A tyrosine stood out at one end of the site, the last in a run of strand residues on the target, an acyl-CoA thioester hydrolase from Nakamurella. Helical residues beside that strand completed the surface, and the starting design was a minibinder of 65 residues.

Target sequence: MAVHGAVGQRESGRDARTVHKNQPGRRYVTDVRVRWSDLDAYGHVNNARALTLLEEARVDWLFTEATRRGAAALTGGMVVSRMSVHYKRSITFGEQVKVSMGVVELKSVSTTIDYVVTVDDQVSITATTQLVPVDPVNWRPRRWDSAERAFLTEYLAG

Starting binder: GKYLTVIADYDEENPDETEENLKEALIAMAADFGLKVEPEDMSAYVERDGDELLLVVAAEVEDDN

This is the structural model for those sequences.
Amino acid sequence: MAVHGAVGQRESGRDARTVHKNQPGRRYVTDVRVRWSDLDAYGHVNNARALTLLEEARVDWLFTEATRRGAAALTGGMVVSRMSVHYKRSITFGEQVKVSMGVVELKSVSTTIDYVVTVDDQVSITATTQLVPVDPVNWRPRRWDSAERAFLTEYLAG
Amino acid sequence: GKYLTVIADYDEENPDETEENLKEALIAMAADFGLKVEPEDMSAYVERDGDELLLVVAAEVEDDN
Repeated sequence: MAVHGAVGQRESGRDARTVHKNQPGRRYVTDVRVRWSDLDAYGHVNNARALTLLEEARVDWLFTEATRRGAAALTGGMVVSRMSVHYKRSITFGEQVKVSMGVVELKSVSTTIDYVVTVDDQVSITATTQLVPVDPVNWRPRRWDSAERAFLTEYLAG
Repeated sequence: GKYLTVIADYDEENPDETEENLKEALIAMAADFGLKVEPEDMSAYVERDGDELLLVVAAEVEDDN
């Protein structure tokens, strides 16, 4: 249960608790930085560069955090089989862009991740990706292992 | 293959501009996967979600591998 507090810094304040099945679905939230190179001539993040923001957030969650939590097999590779992006509001150079992510469907050979991108607390993009785990040697689809399933299940919406 | 979808709120004043912006986004999304999408593989349609109308552009794009 507990995670290191101010020292480890992924979260201030301490005694973070194990998430239980009966609680609202857990979300992984991370900050992403908009660079000047992401802006078009009108000062907005163009739709193609917005996809990079989603990918950066997903890597932070499913590679970095998942490895820390013992589901390192996720770094072995996944392919996107479906992707849907809903552009609700243009993203401009702002102080705070956050990506909130969770699992909306978990099957033995796939998962569907949802994303909510906020800029200064207003939703700018929602998205989903369906991910299929692959064997990193032969690149064929495989099943999630037990650690991967446990990690993803923690974020599964109820 | 990959099934790719891009969506925006339907803009009654500028529907053609919104559709073209979404088509460009779909092309860019496919390009991120190293894929090209042909115009005949795209579909564009309006979908109702509750009280909202959405413009949807979608394609199924074949992988090169």

All structures and binding changes described here came from computer prediction, and none was measured at the bench.

In the starting model, the binder's first strand paired with the target strand. Binder Tyr3, Thr5 and Ile7 made a ladder of backbone hydrogen bonds to target Ser81, Met83, Val85 and Tyr87. From the binder's first helix, Ala25, Ala28, Met29 and Phe33 rested against the strand's side chains and the neighbouring helical surface. Each mutant was built on the best design so far, called the reference, and compared with it.

## Mutant 1: Asp32Leu

The Asp32Leu mutant's predicted affinity rose above that of the starting design. Asp32, on the binder's first helix, had only grazed target Leu51, whereas the new leucine packed against it. A carboxylate is a poor partner for an aliphatic side chain, so the gain probably came from covering Leu51 with a matching nonpolar surface. The swap was kept, and this mutant became the reference.

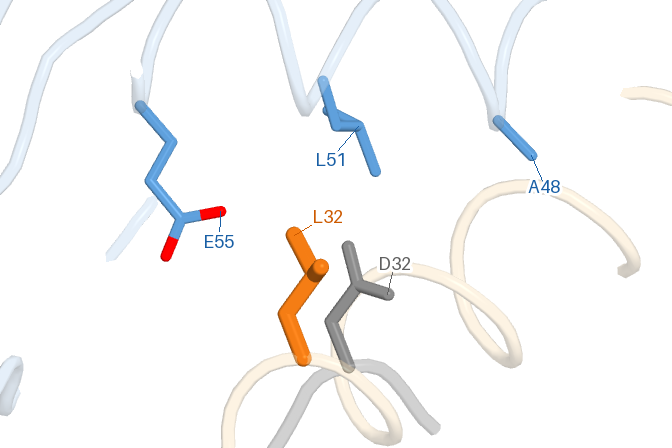
Asp32Leu, with the old side chain in gray, the new one in orange, and target Ala48, Leu51 and Glu55 in blue. The close-ups each come from a single predicted structure, whose polar contacts are dashed; a bond that most other predictions lack is treated as absent in the text.

## Mutant 2: Lys2Arg and Leu22Ala

Engineered into the reference, Lys2Arg and Leu22Ala greatly loosened predicted binding. Binder Lys2 had donated a hydrogen bond to the backbone of target Val80, but arginine only brushed Val79, Val80 and Ser81. On the binder's helix, Leu22 had leaned on target Tyr87, while the shorter alanine made no lasting contact. A hold was lost at each end of the target strand, and the two costs could not be separated. Neither swap was kept.

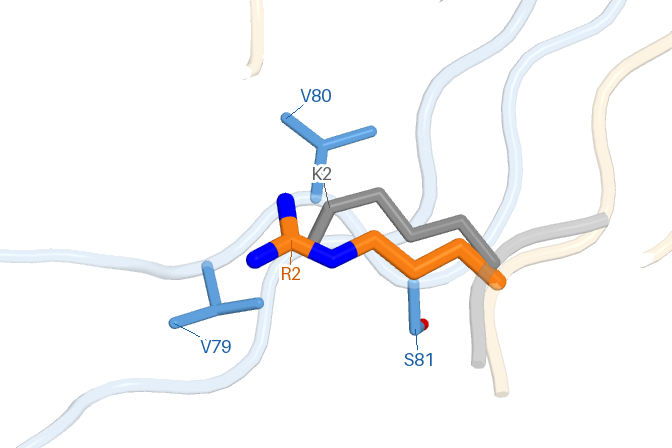
Lys2Arg beside target Val79, Val80 and Ser81.

## Mutant 3: Ala8Ile and Leu54Lys

Owing to Ala8Ile and Leu54Lys, the modelled complex weakened sharply. On the binder's first strand, isoleucine packed against target Tyr87, which Ala8 had hardly reached. On its third strand, lysine lay against target His86 as Leu54 had. These contacts did not explain the loss, although crowding at position 8 or a poorly placed charge at 54 was possible. The reference was unchanged.

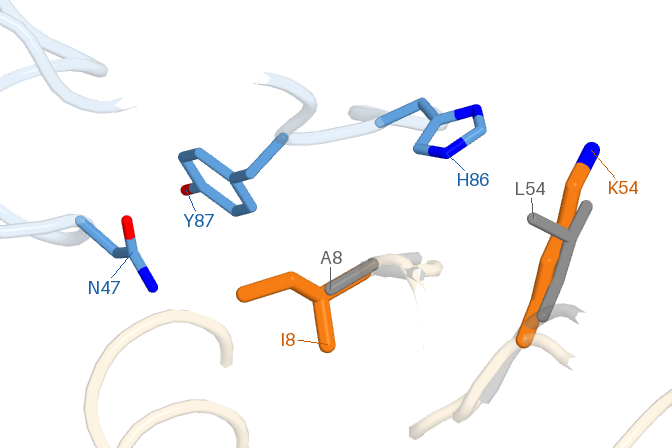
Ala8Ile and Leu54Lys with target Asn47, His86 and Tyr87.

## Mutant 4: Thr5Tyr and Val6Lys

On a quick pass, Thr5Tyr with Val6Lys seemed to hurt predicted binding badly. Binder Thr5 had formed the middle of the ladder with target Met83 and Val85 while touching Ser84, and binder Val6 had packed against target Tyr87. The mutant could not be placed reliably, so its contacts were unknown. A charge in place of valine or a bulky ring in place of threonine might have upset the pairing. Both swaps were dropped.

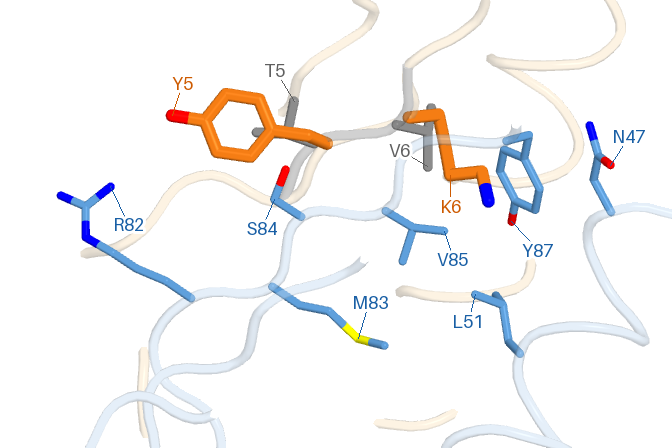
Thr5Tyr and Val6Lys laid onto the reference pose, near target Met83, Ser84, Val85 and Tyr87.

## Mutant 5: Lys2Glu and Ile7Leu

With Lys2Glu and Ile7Leu, affinity was estimated to be lower than that of the reference. A glutamate side chain cannot donate the hydrogen bond that lysine had given to target Val80, and it merely skimmed Val80 and Ser81. Binder Leu7 retained the backbone bonds to target Val85 and Tyr87 and the contact with His86, and also reached target Arg17. The lost bond was the more visible suspect, but neither swap was isolated, and neither was kept.

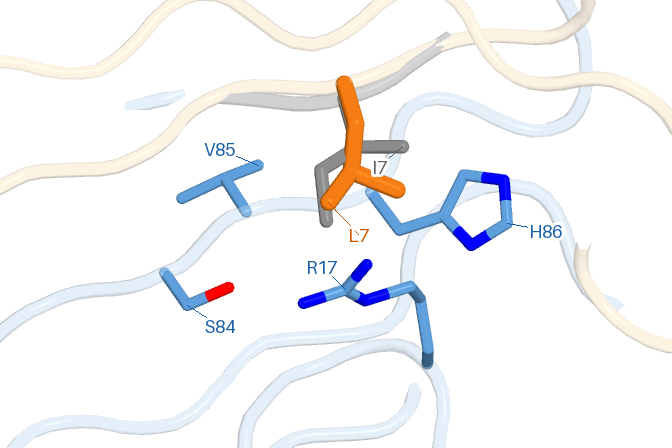
Ile7Leu with target Arg17, Ser84, Val85 and His86, the old binder laid onto the new pose.

## Mutant 6: Val6Leu

The Val6Leu mutant's computed affinity sank below that of the reference. Leucine kept valine's contact with target Tyr87 and added one with Val85, but binder Ala25 lost its own packing against Tyr87. The longer side chain may have disturbed the fit of strand and helix around the ring, and leucine also favors strands less than valine does. Valine stayed.

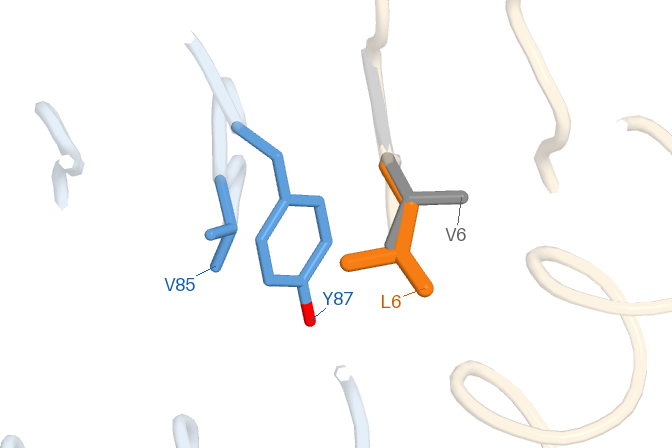
Val6Leu next to target Val85 and Tyr87.

## Mutant 7: Lys2Gly

Introduced into the reference, Lys2Gly loosened modelled binding. The hydrogen bond to target Val80 disappeared, glycine made only a glancing contact with target Ser81, and the binder shifted on the site. This single swap suggested that lysine helped pin the start of the binder's strand, though glycine's flexibility could also have contributed. Lysine was retained.

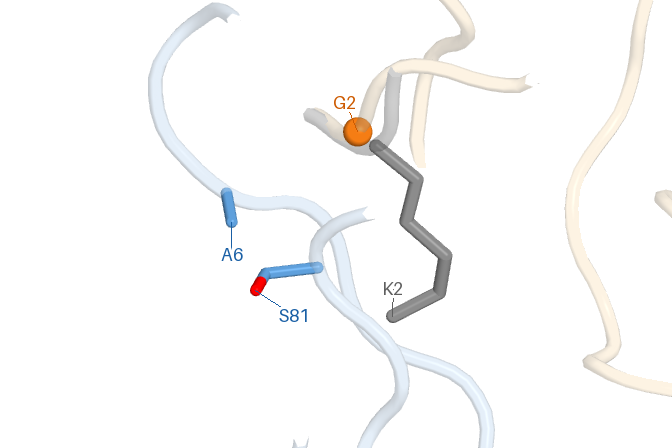
Lys2Gly with target Ala6 and Ser81, the old binder laid onto the new pose.

## Mutant 8: Val6Ala and Leu22Phe

With Val6Ala and Leu22Phe, the complex was predicted to weaken severely. Both original residues had packed against target Tyr87, one from the binder's strand and one from its helix. No trustworthy bound arrangement emerged for the mutant. Shrinking one side chain apparently did not compensate for enlarging the other, perhaps because shape mattered as well as total volume. The pair was discarded.

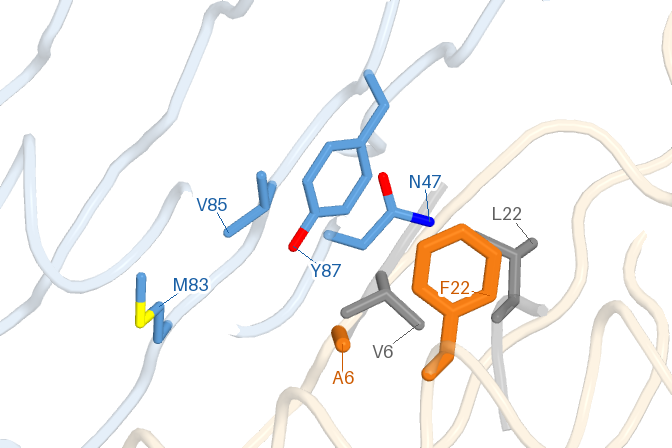
Leu22Phe and Val6Ala with target Asn47, Met83, Val85 and Tyr87.

## Mutant 9: Phe33Ser

At first look, Phe33Ser seemed to hurt computed binding. The phenylalanine on the binder's helix had covered target Val80 and Met83, whereas serine scarcely reached Val80. A small polar side chain probably left this hydrophobic patch less well buried. The reference kept its phenylalanine.

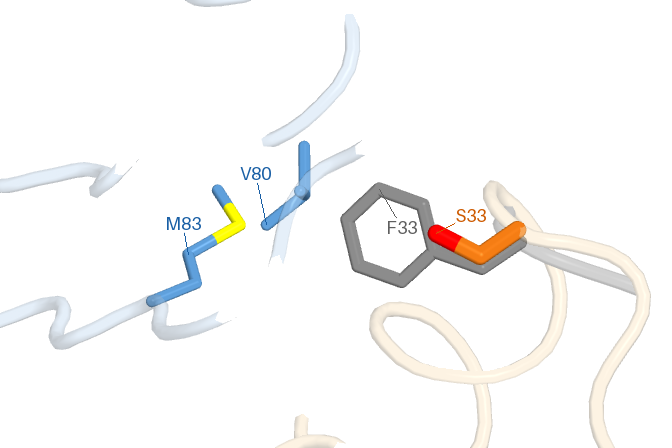
Phe33Ser beside target Val80 and Met83.

## Mutant 10: Lys2Gly and Tyr3Val

The affinity of the mutant carrying Lys2Gly and Tyr3Val was estimated to be far lower than that of the reference. Glycine again gave up the bond to target Val80. Valine, like tyrosine, paired with the backbone of target Ser81 and Met83 and lay against Arg82. Because Lys2Gly alone had cost less, Tyr3Val appeared to add harm in this background, for reasons the contacts did not reveal. Neither swap went forward.

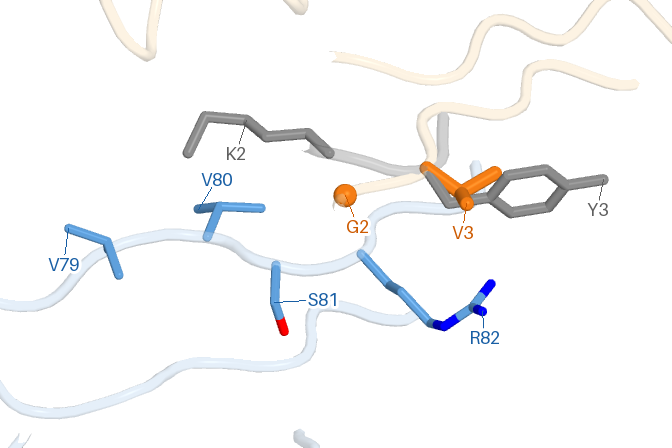
Tyr3Val and Lys2Gly along target Val79, Val80, Ser81 and Arg82.

## Mutant 11: Leu4Tyr and Ile7Thr

With Leu4Tyr and Ile7Thr, predicted affinity fell far below that of the reference. Binder Leu4 had only grazed target Met83, while tyrosine packed against it and hydrogen bonded to the Val80 backbone. Binder Lys2 lost its own bond to Val80 and settled against target Ser81, and binder Thr5 gained a bond to target Ser84. Threonine at position 7 preserved the backbone pairing and the contact with target His86.

The tyrosine hydroxyl may have displaced the lysine, or threonine may have offered His86 too little nonpolar surface. The new hydrogen bonds did not rescue the mutant, and it was set aside.

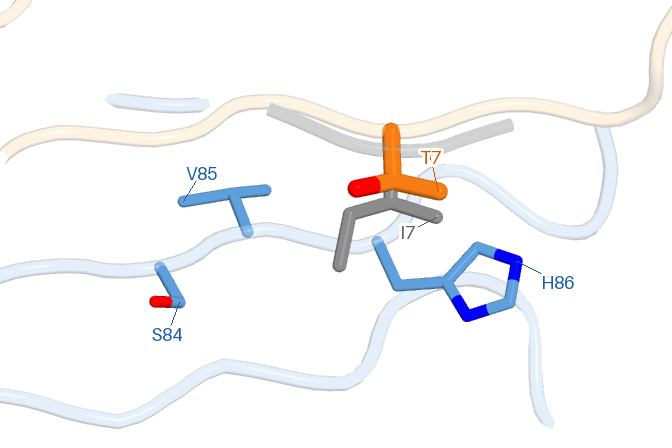
Ile7Thr with target Ser84, Val85 and His86.

## Mutant 12: Leu4Arg

Built into the reference, Leu4Arg loosened predicted binding drastically. Leucine's contact with target Met83 had been marginal, yet with arginine the binder had no dependable placement. A plausible reason was the cost of putting a charge near the nonpolar side chains where the binder's strand and helix met the target. The swap was rejected.

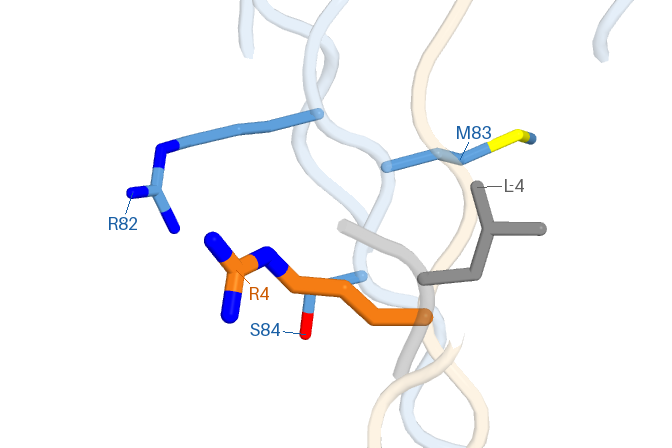
Leu4Arg laid onto the reference pose, with target Arg82, Met83 and Ser84.

## Mutant 13: Leu4Gly

Owing to Leu4Gly, the computed complex weakened greatly. Glycine brushed target Met83 much as leucine had, but its neighbours changed. Binder Tyr3 lost its backbone bond to target Ser81 and its packing against Arg82, and binder Lys2 traded its bond to Val80 for a backbone bond to Arg82. Position 4 therefore seemed to brace this end of the strand even with little direct contact. Leucine remained in the reference.

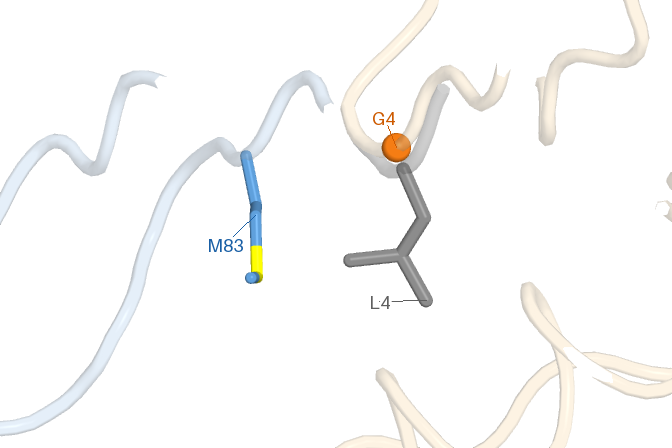
Leu4Gly beside target Met83.

## Mutant 14: Thr5Ile and Ala28Asp

A quick pass on Thr5Ile with Ala28Asp pointed to weaker predicted binding. Isoleucine held the backbone bonds to target Met83 and Val85 and touched Arg82 as well as Ser84. Aspartate sat against target Ala48 as alanine had, while binder Leu22 came away from target Tyr87. A carboxylate facing a methyl group could have been unfavorable, but either swap might have caused the loss. Both were dropped.

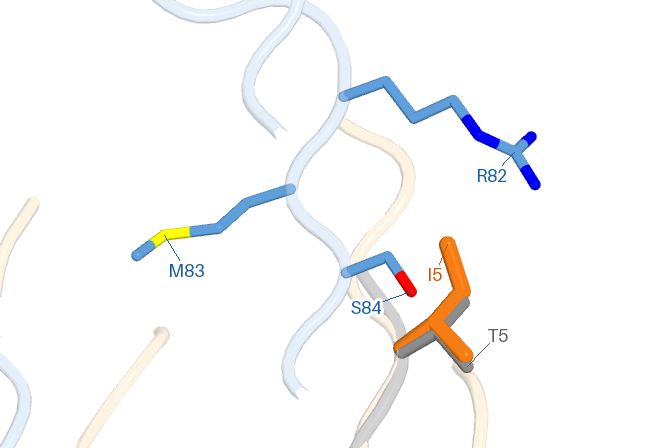
Thr5Ile with target Arg82, Met83 and Ser84.

## Mutant 15: Ala25Leu

The Ala25Leu mutant's affinity was estimated to be much lower than that of the reference. Leucine touched the same target residues as alanine, Asn47 and Tyr87, but binder Leu22 lost its contact with Tyr87. The helix probably approached the target too closely here to accept a large side chain without displacing a neighbour. Alanine was kept.

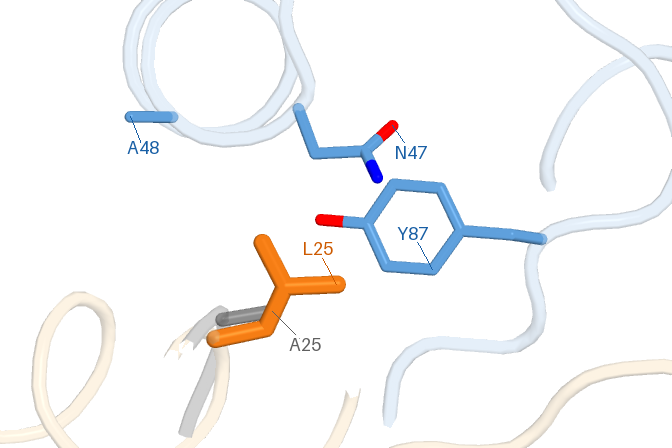
Ala25Leu among target Asn47, Ala48 and Tyr87.

## Mutant 16: Thr5Ile

The Thr5Ile mutant's modelled affinity dropped below that of the reference. The backbone bonds to target Met83 and Val85 and the packing against Ser84 all persisted, so the contacts offered no explanation. Threonine's hydroxyl may simply have suited the polar surroundings of Ser84 better. This swap alone was enough for a loss like that of mutant 14, which left no clear case against Ala28Asp. Threonine stayed.

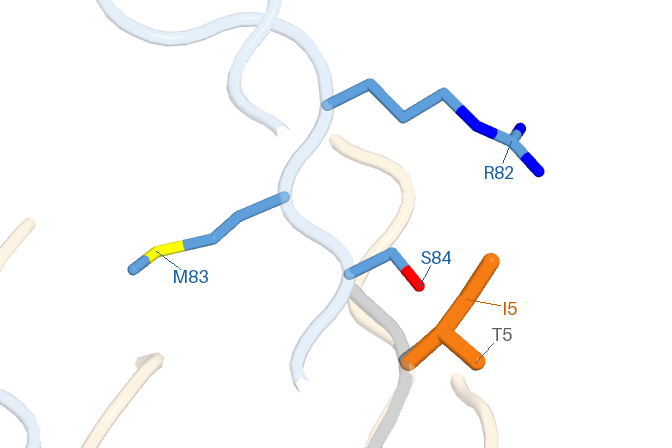
Thr5Ile opposite target Arg82, Met83 and Ser84.

## Mutant 17: Tyr3Glu and Leu4Phe

Engineered into the reference, Tyr3Glu and Leu4Phe tightened predicted binding. Glutamate preserved the backbone bonds to target Ser81 and Met83 and the packing against Arg82, and added a salt bridge to that arginine. Phenylalanine packed against target Val80 and Met83, where leucine had only skimmed Met83.

Adjacent side chains on a strand point to opposite faces, so the pair could meet a charge on one face and a hydrophobic patch on the other. Unlike the tyrosine of mutant 11, phenylalanine had no hydroxyl to compete for Val80, and binder Lys2 kept its bond. Neither swap was tried alone, so the credit went to the pair, and this mutant became the reference.

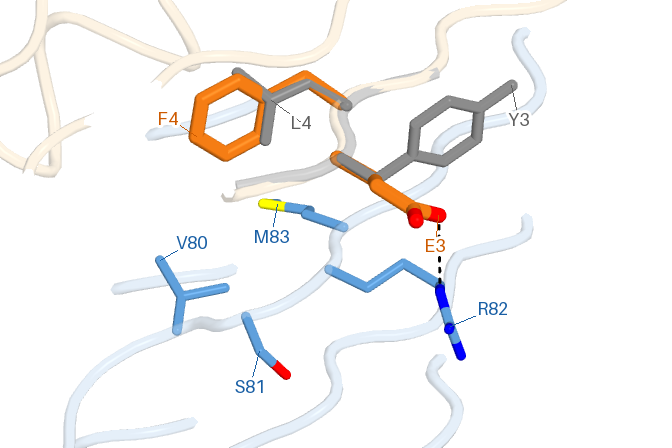
Tyr3Glu and Leu4Phe with target Val80, Ser81, Arg82 and Met83.

## Mutant 18: Ala25Ser

With Ala25Ser, the complex was predicted to stay about as strong as before. Serine retained alanine's contacts with target Asn47 and Tyr87 and added a hydrogen bond to Tyr87. Elsewhere, target Arg17 gained packing from binder Ile7 and Leu54 and a salt bridge with binder Glu47. These additions brought no clear benefit, perhaps because polar groups must give up water to pair. Serine seemed small enough to fit, but the reference kept alanine.

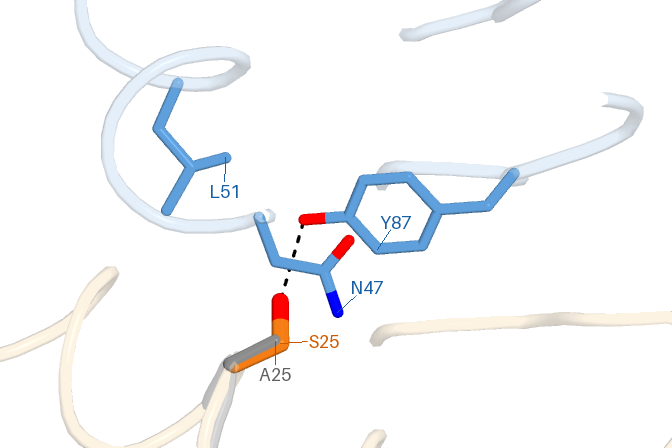
Ala25Ser with target Asn47, Leu51 and Tyr87, the old binder laid onto the new pose.

## The resulting design

The best design overall was mutant 17, which carried Tyr3Glu, Leu4Phe and Asp32Leu. Its predicted binding was far better than that of the start, and its interface was modelled with confidence.

Final binder: GKEFTVIADYDEENPDETEENLKEALIAMAALFGLKVEPEDMSAYVERDGDELLLVVAAEVEDDN

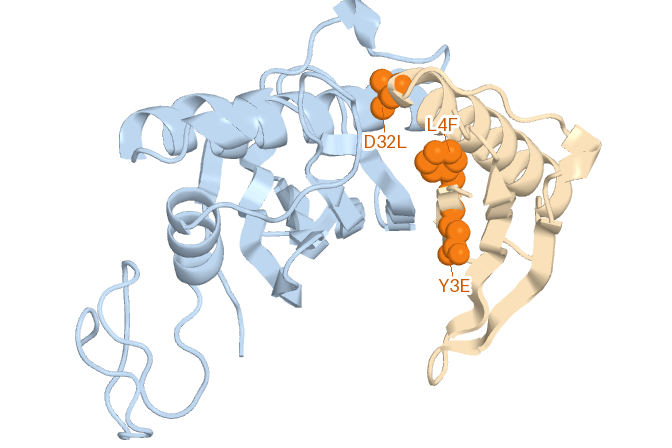
The whole final complex, with the target in pale blue, the binder in pale orange and the side chains that differ from the start as orange spheres.

The predictions favored a binder strand paired with target Ser81 through Tyr87 by the backbones of positions 3, 5 and 7. On that face, the best design set glutamate against target Arg82, threonine against Ser84, and isoleucine, together with binder Leu54, against His86. Lysine was preferred at binder position 2, where it bonded to the backbone of target Val80.

On the other face, the predictions favored nonpolar cover: binder Phe4 and Phe33 over target Val80 and Met83, binder Leu32 on target Leu51, and the unvaried binder Met29 across target Leu51, Met83 and Val85. The support for Phe4 and Glu3 applied to them only as a pair. Around target Tyr87, size appeared critical, with valine at binder position 6, leucine at 22, and a small alanine or serine at 25.

The changes to avoid, by these predictions, were extra bulk at binder positions 6 and 25, arginine or glycine at 4, isoleucine at 5, a small polar residue at 33, and loss of the lysine at 2. Added contacts tended not to pay when they cost a neighbouring residue its hold on target Val80 or Tyr87.